Researcher: How can a helical binder cover exposed leucine and tryptophan side chains while accommodating the polar groups around them? That is the problem at this site on a DUF1990 domain-containing protein from the Terrabacteria group.

The target: MTASVPPVQPGEGRPSDAAHWARPVSKLKVSDVPVGAINLNVEGREVVGPLQGFGQMWQNTFRVRLNGVKVSPAEVIRAWKENIASFQPSDNHFYPSLAGVKPGEVVFIDTRLPVLPGLPGILPFASGVMVLYADDECFTVMTPEGFPEAGWNTFSAYVEDECAVAQVQSIVRANDPIYEIGLRFMGGARKQEQTWTYVLTALAAHFGVAGQVQVHKTCLDPQLQWSQAKNVWHNAGIRTTLYILAAPLRWVGKLFKR

The starting minibinder: SMLEELKNLSDDVKDLIKFAKELQEYVKDNPDDEELVEVIIKLYKRLDKQVEKLKKDGPDEEEEKVLAELEMLYAKVEHFQHNEKYKNQ

Here is the predicted structure of the unmutated complex.
Amino acid sequence: MTASVPPVQPGEGRPSDAAHWARPVSKLKVSDVPVGAINLNVEGREVVGPLQGFGQMWQNTFRVRLNGVKVSPAEVIRAWKENIASFQPSDNHFYPSLAGVKPGEVVFIDTRLPVLPGLPGILPFASGVMVLYADDECFTVMTPEGFPEAGWNTFSAYVEDECAVAQVQSIVRANDPIYEIGLRFMGGARKQEQTWTYVLTALAAHFGVAGQVQVHKTCLDPQLQWSQAKNVWHNAGIRTTLYILAAPLRWVGKLFKR
Amino acid sequence: SMLEELKNLSDDVKDLIKFAKELQEYVKDNPDDEELVEVIIKLYKRLDKQVEKLKKDGPDEEEEKVLAELEMLYAKVEHFQHNEKYKNQ
Repeated sequence: MTASVPPVQPGEGRPSDAAHWARPVSKLKVSDVPVGAINLNVEGREVVGPLQGFGQMWQNTFRVRLNGVKVSPAEVIRAWKENIASFQPSDNHFYPSLAGVKPGEVVFIDTRLPVLPGLPGILPFASGVMVLYADDECFTVMTPEGFPEAGWNTFSAYVEDECAVAQVQSIVRANDPIYEIGLRFMGGARKQEQTWTYVLTALAAHFGVAGQVQVHKTCLDPQLQWSQAKNVWHNAGIRTTLYILAAPLRWVGKLFKR
Repeated sequence: SMLEELKNLSDDVKDLIKFAKELQEYVKDNPDDEELVEVIIKLYKRLDKQVEKLKKDGPDEEEEKVLAELEMLYAKVEHFQHNEKYKNQ
């Protein structure tokens, strides 16, 4: 008899292992824009975290158990990195760089933000996120200034009770008062849950699993950071809208051809 | 403790920056210290507030870098402590 699956040994890397982390940058630079992506609200923007956001600080955890299959955490994360765009719902477009999901790389995003709960999103939005961290079992993206939420999302896999689990965990604050209102009252929180539930369901289906997504939300800091209300000047939703209103017809077509 | 050291630290920007660099080194050997998240958050807020009060044109290049590094340090600590939590399940 042999052991069923050798345990996946996470690297002994400490948080200081520079190879897994993006280098600090003051302003994002974009060298290549993938086909179909809209380079808005990324170039020239600072990378920000939840300490620079306006809204309440939330930890949102979405997870799915991959019952009935034998896959390692590394296999789950490899599939996730390779399919980061295709696991998204059809109205949410991710454009990873040609280098892939690696530290320092930008993933461009366009989508439509909701205005009313329960209705499809109608406000066009284009921005991106930077890969802050990546190893074989985990990657983290961090937001540029003006993104709807300031913070990071960590995509990870691990073994729990001999079962692989895939997880998305965010630690975020809404960027500004407009996004806080949108999150609380205009369908933003519902859309976020629907999106991550869709992503994890698609990931599970990739491995042949009809998994149920578990949601757990914790308010880490209920205080609004009013000193950050000024972030509204960089609001990417507002900036995208202004771009559309000022752009030639051909540019409007790029944002809506999904 | 790093939290007690922070409590006793002056609000002078140079002292806050020096402490931030010491905190980064401390985390390398002590990433599981349960007070780290609180220390990082409090240090960030004190530094950001002092820079805002004293620097009408915003932070200089070093201050900007340190604030960004504290955000990244927060992410690093949360990443490590999260992984340790789930390794034992």

Modeller: Structures and outcomes alike come from prediction, and none is confirmed by experiment.

Researcher: Take the binder edits p.Asn30Glu and p.Glu71Leu. Loop residue Asn30 has no stable contact, while Glu71, on helix 4, hydrogen-bonds to the backbone of target Gly49, Leu51 and Gln52.

Modeller: Predicted binding is weaker, so the start remains the parent, our best design so far. The binder shifts, and neither new residue holds a contact. Losing those hydrogen bonds may cost something when no packing replaces them.

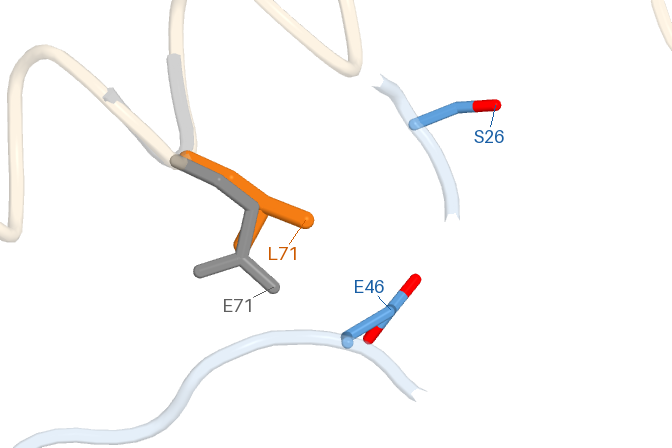
The p.Glu71Leu edit with target Ser26 and Glu46, showing the old side chain gray, the new one orange and target residues blue. Dashes in these pictures mark polar contacts in a single prediction; some don't hold up in repeat predictions, and the text doesn't count them.

Researcher: What about p.Glu71Leu with p.Tyr74Trp? Tyr74, a turn along, rests against target Pro50, Leu51 and Trp152.

Modeller: The calculation disfavors this variant. In a shifted pose, Leu71 meets target Gln52 and Met142, while Trp74 adds target Met57. The extra packing apparently fails to compensate for the lost bonds or the bulkier ring.

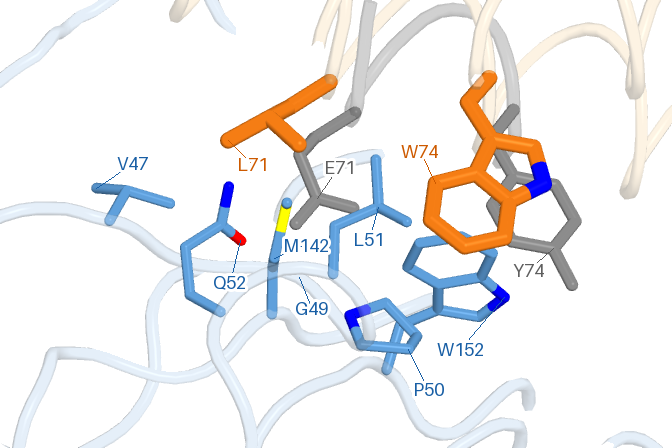
The p.Glu71Leu and p.Tyr74Trp edits with target Leu51, Gln52, Met142 and Trp152.

Researcher: And p.Pro31Glu with p.Tyr44Leu? Pro31 is a loop residue without steady contacts; Tyr44, on helix 3, lies against target Leu51 and Gln52.

Modeller: Predicted affinity is much lower, and no reliable pose emerges. Leucine may cover less surface than the ring, or the loop may need proline's rigidity.

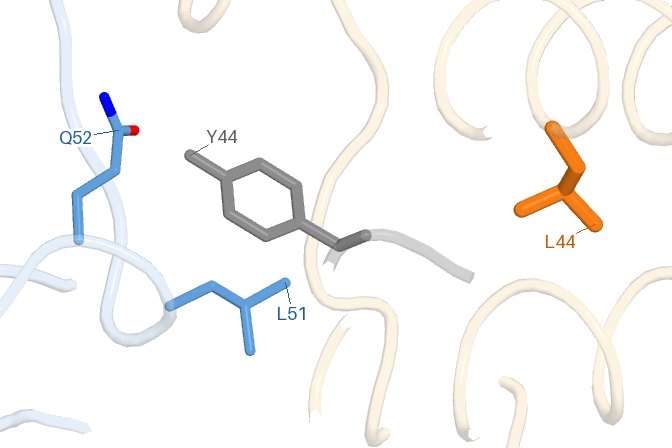
The p.Tyr44Leu edit with target Leu51 and Gln52.

Researcher: On helix 4, Glu78 touches target Trp152 and Ile171, and Tyr86 touches target Tyr158. How do p.Glu78Phe and p.Tyr86Gln fare?

Modeller: Predicted binding is stronger, and this becomes the parent. Phe78 keeps the same partners, plausibly suiting their nonpolar surfaces better than a carboxylate, which is costly to strip of water. Gln86 keeps its packing and hydrogen-bonds to target Gln167, while binder Asp48 bonds to target Gln228, so neither edit earns sole credit.

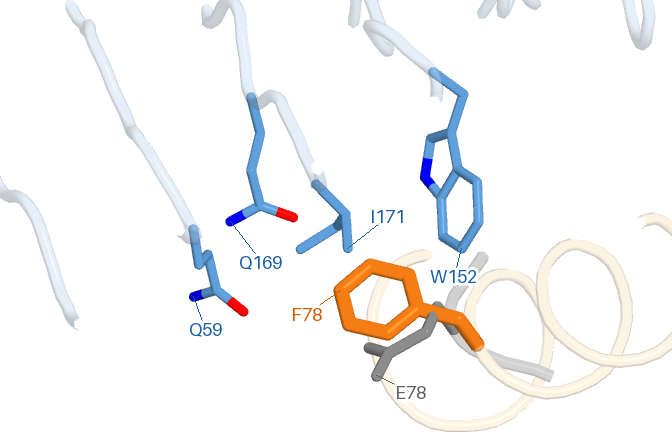
The p.Glu78Phe edit with target Trp152, Gln169 and Ile171.

Researcher: Consider p.Leu70Ile and p.Glu84Gly, both in helix 4. Leu70 grazes target Leu51, and Glu84 sits near the like-charged target Asp135.

Modeller: The pair is predicted to be strongly deleterious, leaving the binder's placement uncertain. Glycine and beta-branched isoleucine may weaken the helix enough to outweigh any relief of repulsion.

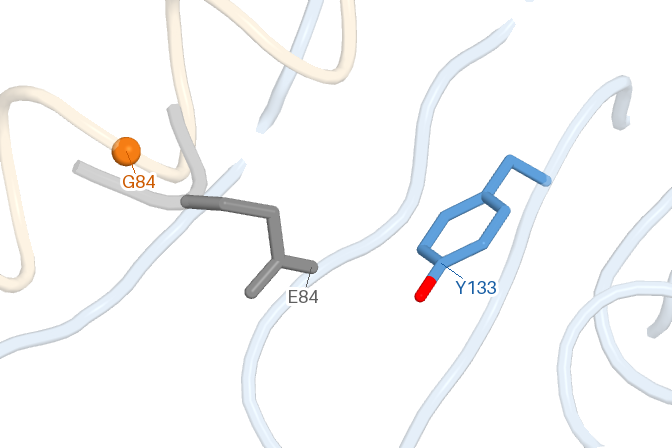
The p.Glu84Gly edit with target Tyr133.

Researcher: Suppose p.Glu84Tyr comes with p.Ala75Lys. Ala75, on the same helix, sits against target Trp152.

Modeller: Predicted binding is far weaker, with no dependable pose. A long, charged lysine probably fits poorly where a methyl group meets the indole, though losing Glu84 could also matter.

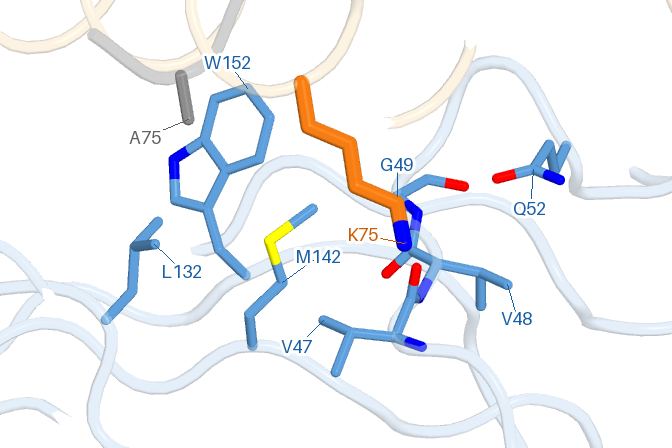
The p.Ala75Lys edit with target Leu132, Met142 and Trp152.

Researcher: What of p.Ala75Gly at that same contact, plus p.Ile41Leu? Ile41, on helix 3, only brushes target Leu51 in this parent.

Modeller: This variant is heavily disfavored by the calculation and cannot be placed reliably. Glycine removes the methyl and may loosen the helix. Both replacements suggest that alanine suits position 75, but neither is isolated.

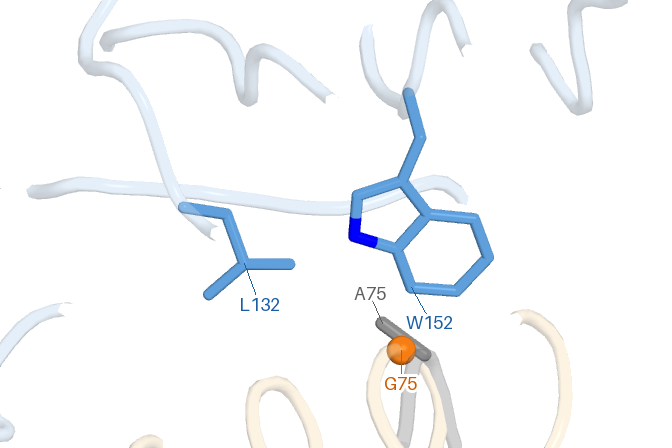
The p.Ala75Gly edit with target Leu132 and Trp152.

Researcher: How about p.Ala68Asn and p.Glu71Val, on helix 4? Ala68 has no lasting contact, and Glu71 still bonds to the target loop's backbone.

Modeller: Predicted affinity is higher, and both edits carry forward. Val71 packs against target Leu51 and Gln52, and Asn68 lightly touches the latter. Binder Ile41 gains target Met57, and binder Tyr74 gains target Ile171. The glutamate's bonds are thus dispensable here. Compact valine may fit where leucine does not, although Asn68 could contribute.

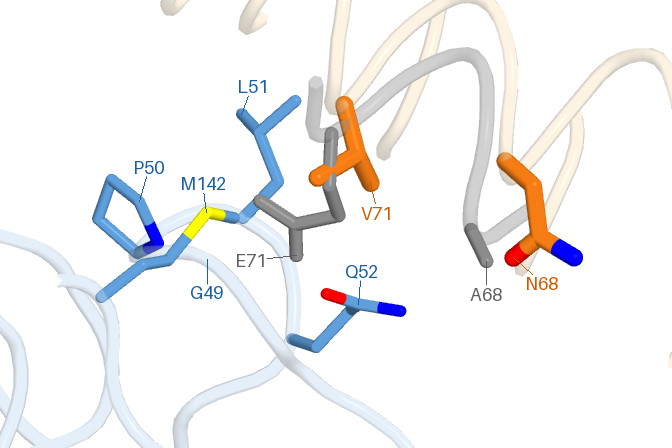
The p.Glu71Val and p.Ala68Asn edits with target Gly49, Pro50, Leu51 and Gln52.

Researcher: Farther along helix 4, Asn83 contacts target Cys138, and Lys87 forms a salt bridge with target Asp135. What do p.Asn83Tyr and p.Lys87Arg do?

Modeller: They are predicted to be neutral, so the parent stays. Tyr83 adds packing with target Thr154 and Ser156 and a hydrogen bond to target Gln169. Arg87 bridges target Asp135 and Glu137. The contacts don't explain the lack of gain.

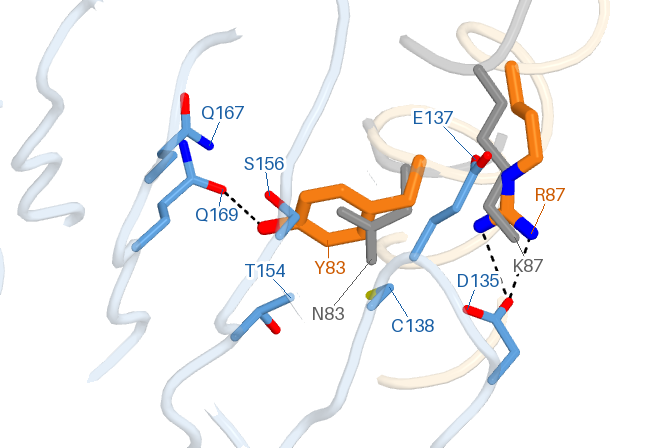
The p.Asn83Tyr and p.Lys87Arg edits with target Asp135, Glu137, Cys138 and Gln169.

Researcher: And p.Leu70Tyr with p.Phe78Met? Leu70 skims target Leu51, while Phe78 covers target Trp152, Gln169 and Ile171.

Modeller: Predicted affinity is about the same, and neither edit is kept. Tyr70 has no steady partner, and Met78 retains only target Trp152. The pose shifts, breaking binder Lys45's salt bridge to target Asp221, but new contacts with target Pro15 and Ser16 may compensate.

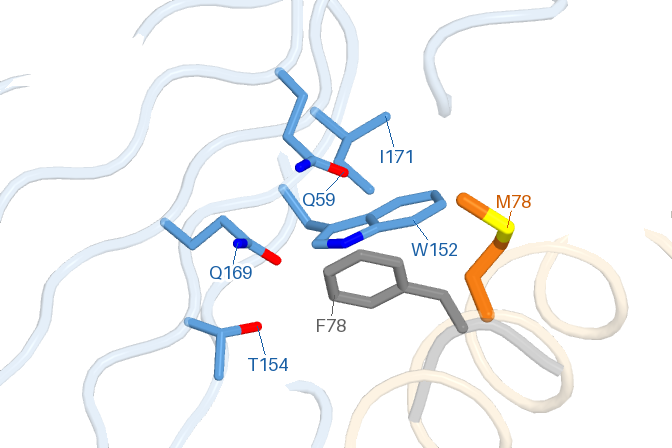
The p.Phe78Met edit with target Trp152, Gln169 and Ile171.

Researcher: Also in helix 4, His79 touches target Trp21 and hydrogen-bonds to target Tyr133, while Gln86 lies against target Tyr158. What follows from p.His79Phe and the reversion p.Gln86Tyr?

Modeller: Predicted binding hardly changes, and the parent stands. Phe79 loses the hydrogen bond but keeps both aromatic neighbours and adds target Cys138. Tyr86 moves to target Pro15, Cys138 and Asp135. With the pose shifted and binder Lys45's salt bridge lost, gains and losses may cancel.

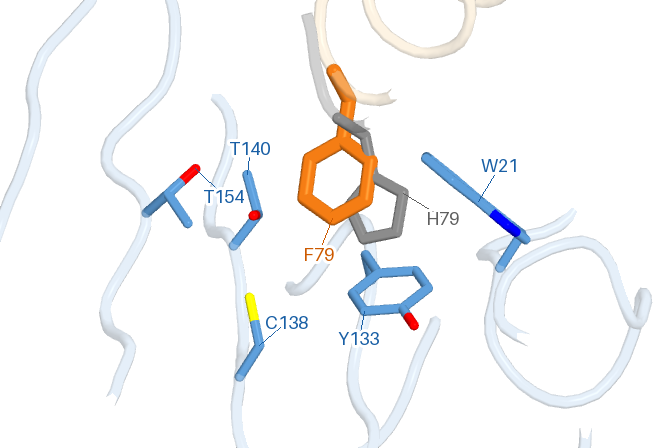
The p.His79Phe edit with target Trp21, Tyr133 and Cys138.

Researcher: Take p.Lys76Arg and p.His82Glu on that helix. Lys76 leans on target Trp21, and His82 just reaches target Gln59 and Gln169.

Modeller: The calculation favors this variant, making it the parent. Arg76 stays on target Trp21, and Glu82 packs against target Gln169. The pose adjusts, bringing binder Ile41 to target Asp221 and letting binder Gln86 hydrogen-bond to target Ser156. Arginine's flat, charged end may suit the indole, but either edit could be responsible.

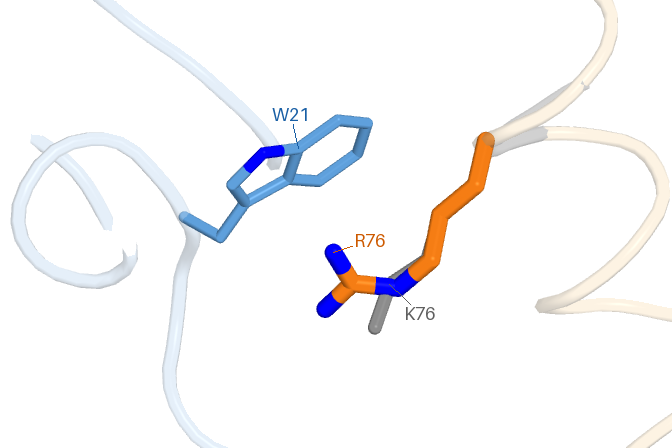
The p.Lys76Arg edit with target Trp21.

Researcher: What about p.Val51Ala in helix 3 and p.Pro59Lys in a loop? Neither original residue steadily touches the target.

Modeller: Predicted affinity is far lower, and the pose is unresolved. Contacts offer no explanation; these residues may support the binder's own fold.

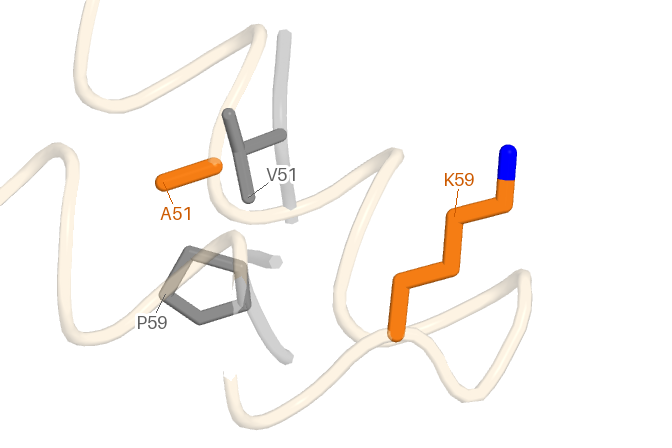
The p.Val51Ala and p.Pro59Lys edits, with no target residue near enough to draw.

Researcher: And p.Tyr74Ile with p.Phe78His? Both helix 4 rings contact target Trp152 and Ile171, with Tyr74 also spanning target Pro50, Leu51 and Met57.

Modeller: Together they are predicted to be severely deleterious. The binder adopts a different pose in which neither position holds a contact. Shorter isoleucine and more polar histidine probably cannot jointly cover this hydrophobic patch.

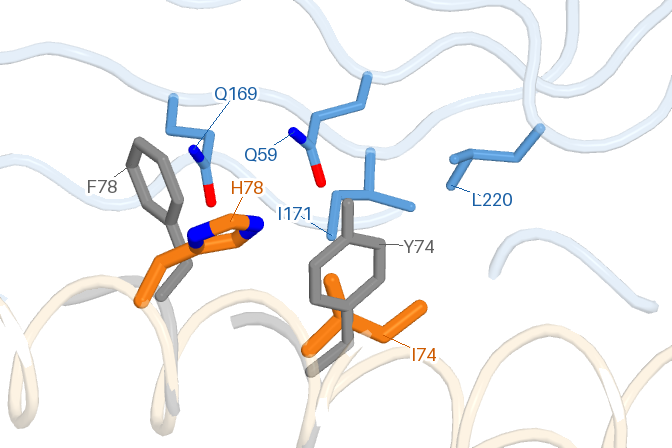
The p.Tyr74Ile and p.Phe78His edits with target Gln59, Gln169, Ile171 and Leu220.

Researcher: How do p.Phe80Tyr and p.Asn83Arg compare? In this parent, neither helix 4 position has a stable target partner.

Modeller: Predicted binding is essentially unchanged, so the parent is retained. Tyr80 remains unengaged, while Arg83 touches target Cys138 and forms salt bridges with target Asp135 and Glu137. Such bridges may only repay the cost of displacing water.

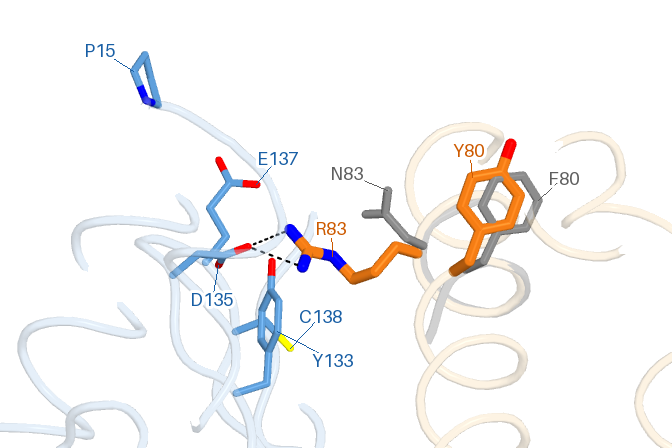
The p.Asn83Arg and p.Phe80Tyr edits with target Asp135, Glu137 and Cys138.

Researcher: Which design is best overall?

Modeller: The one carrying p.Ala68Asn, p.Glu71Val, p.Lys76Arg, p.Glu78Phe, p.His82Glu and p.Tyr86Gln. Its predicted binding is far stronger than the start's, and its interface is confidently modelled.

Its sequence: SMLEELKNLSDDVKDLIKFAKELQEYVKDNPDDEELVEVIIKLYKRLDKQVEKLKKDGPDEEEEKVLNELVMLYARVFHFQENEKQKNQ

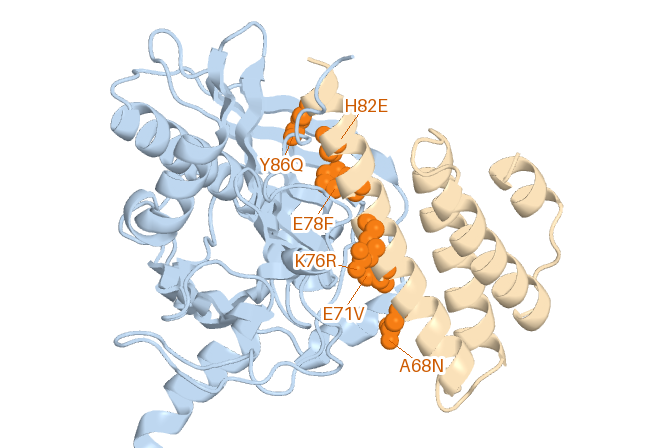
The whole final complex, with the target pale blue, the binder pale orange and side chains that differ from the start as orange spheres.

Researcher: So what does this target want from a binder?

Modeller: The predictions favor a largely nonpolar centre on helix 4: compact Val71 against target Leu51 and Gln52, small Ala75 against target Trp152, and the rings of Tyr74 and Phe78 across target Trp152 and Ile171. Methionine at 78 appears tolerable in a shifted pose. From helix 3, Ile41 and Tyr44 help cover target Leu51.

The favored rim is polar: binder Arg76, His79, Glu82 and Gln86 meet target Trp21, Tyr133, Gln169 and Ser156, respectively, and binder Lys45 pairs with target Asp221. Extra salt bridges around target Asp135 bring no predicted gain.

Because the edits come in pairs, single-position preferences remain inferences. The predictions argue against leucine at binder positions 44 or 71, lysine or glycine at 75, and replacing both central rings with smaller or more polar groups. They also suggest avoiding glycine within helix 4 and preserving the loop prolines and other residues that may hold the fold together.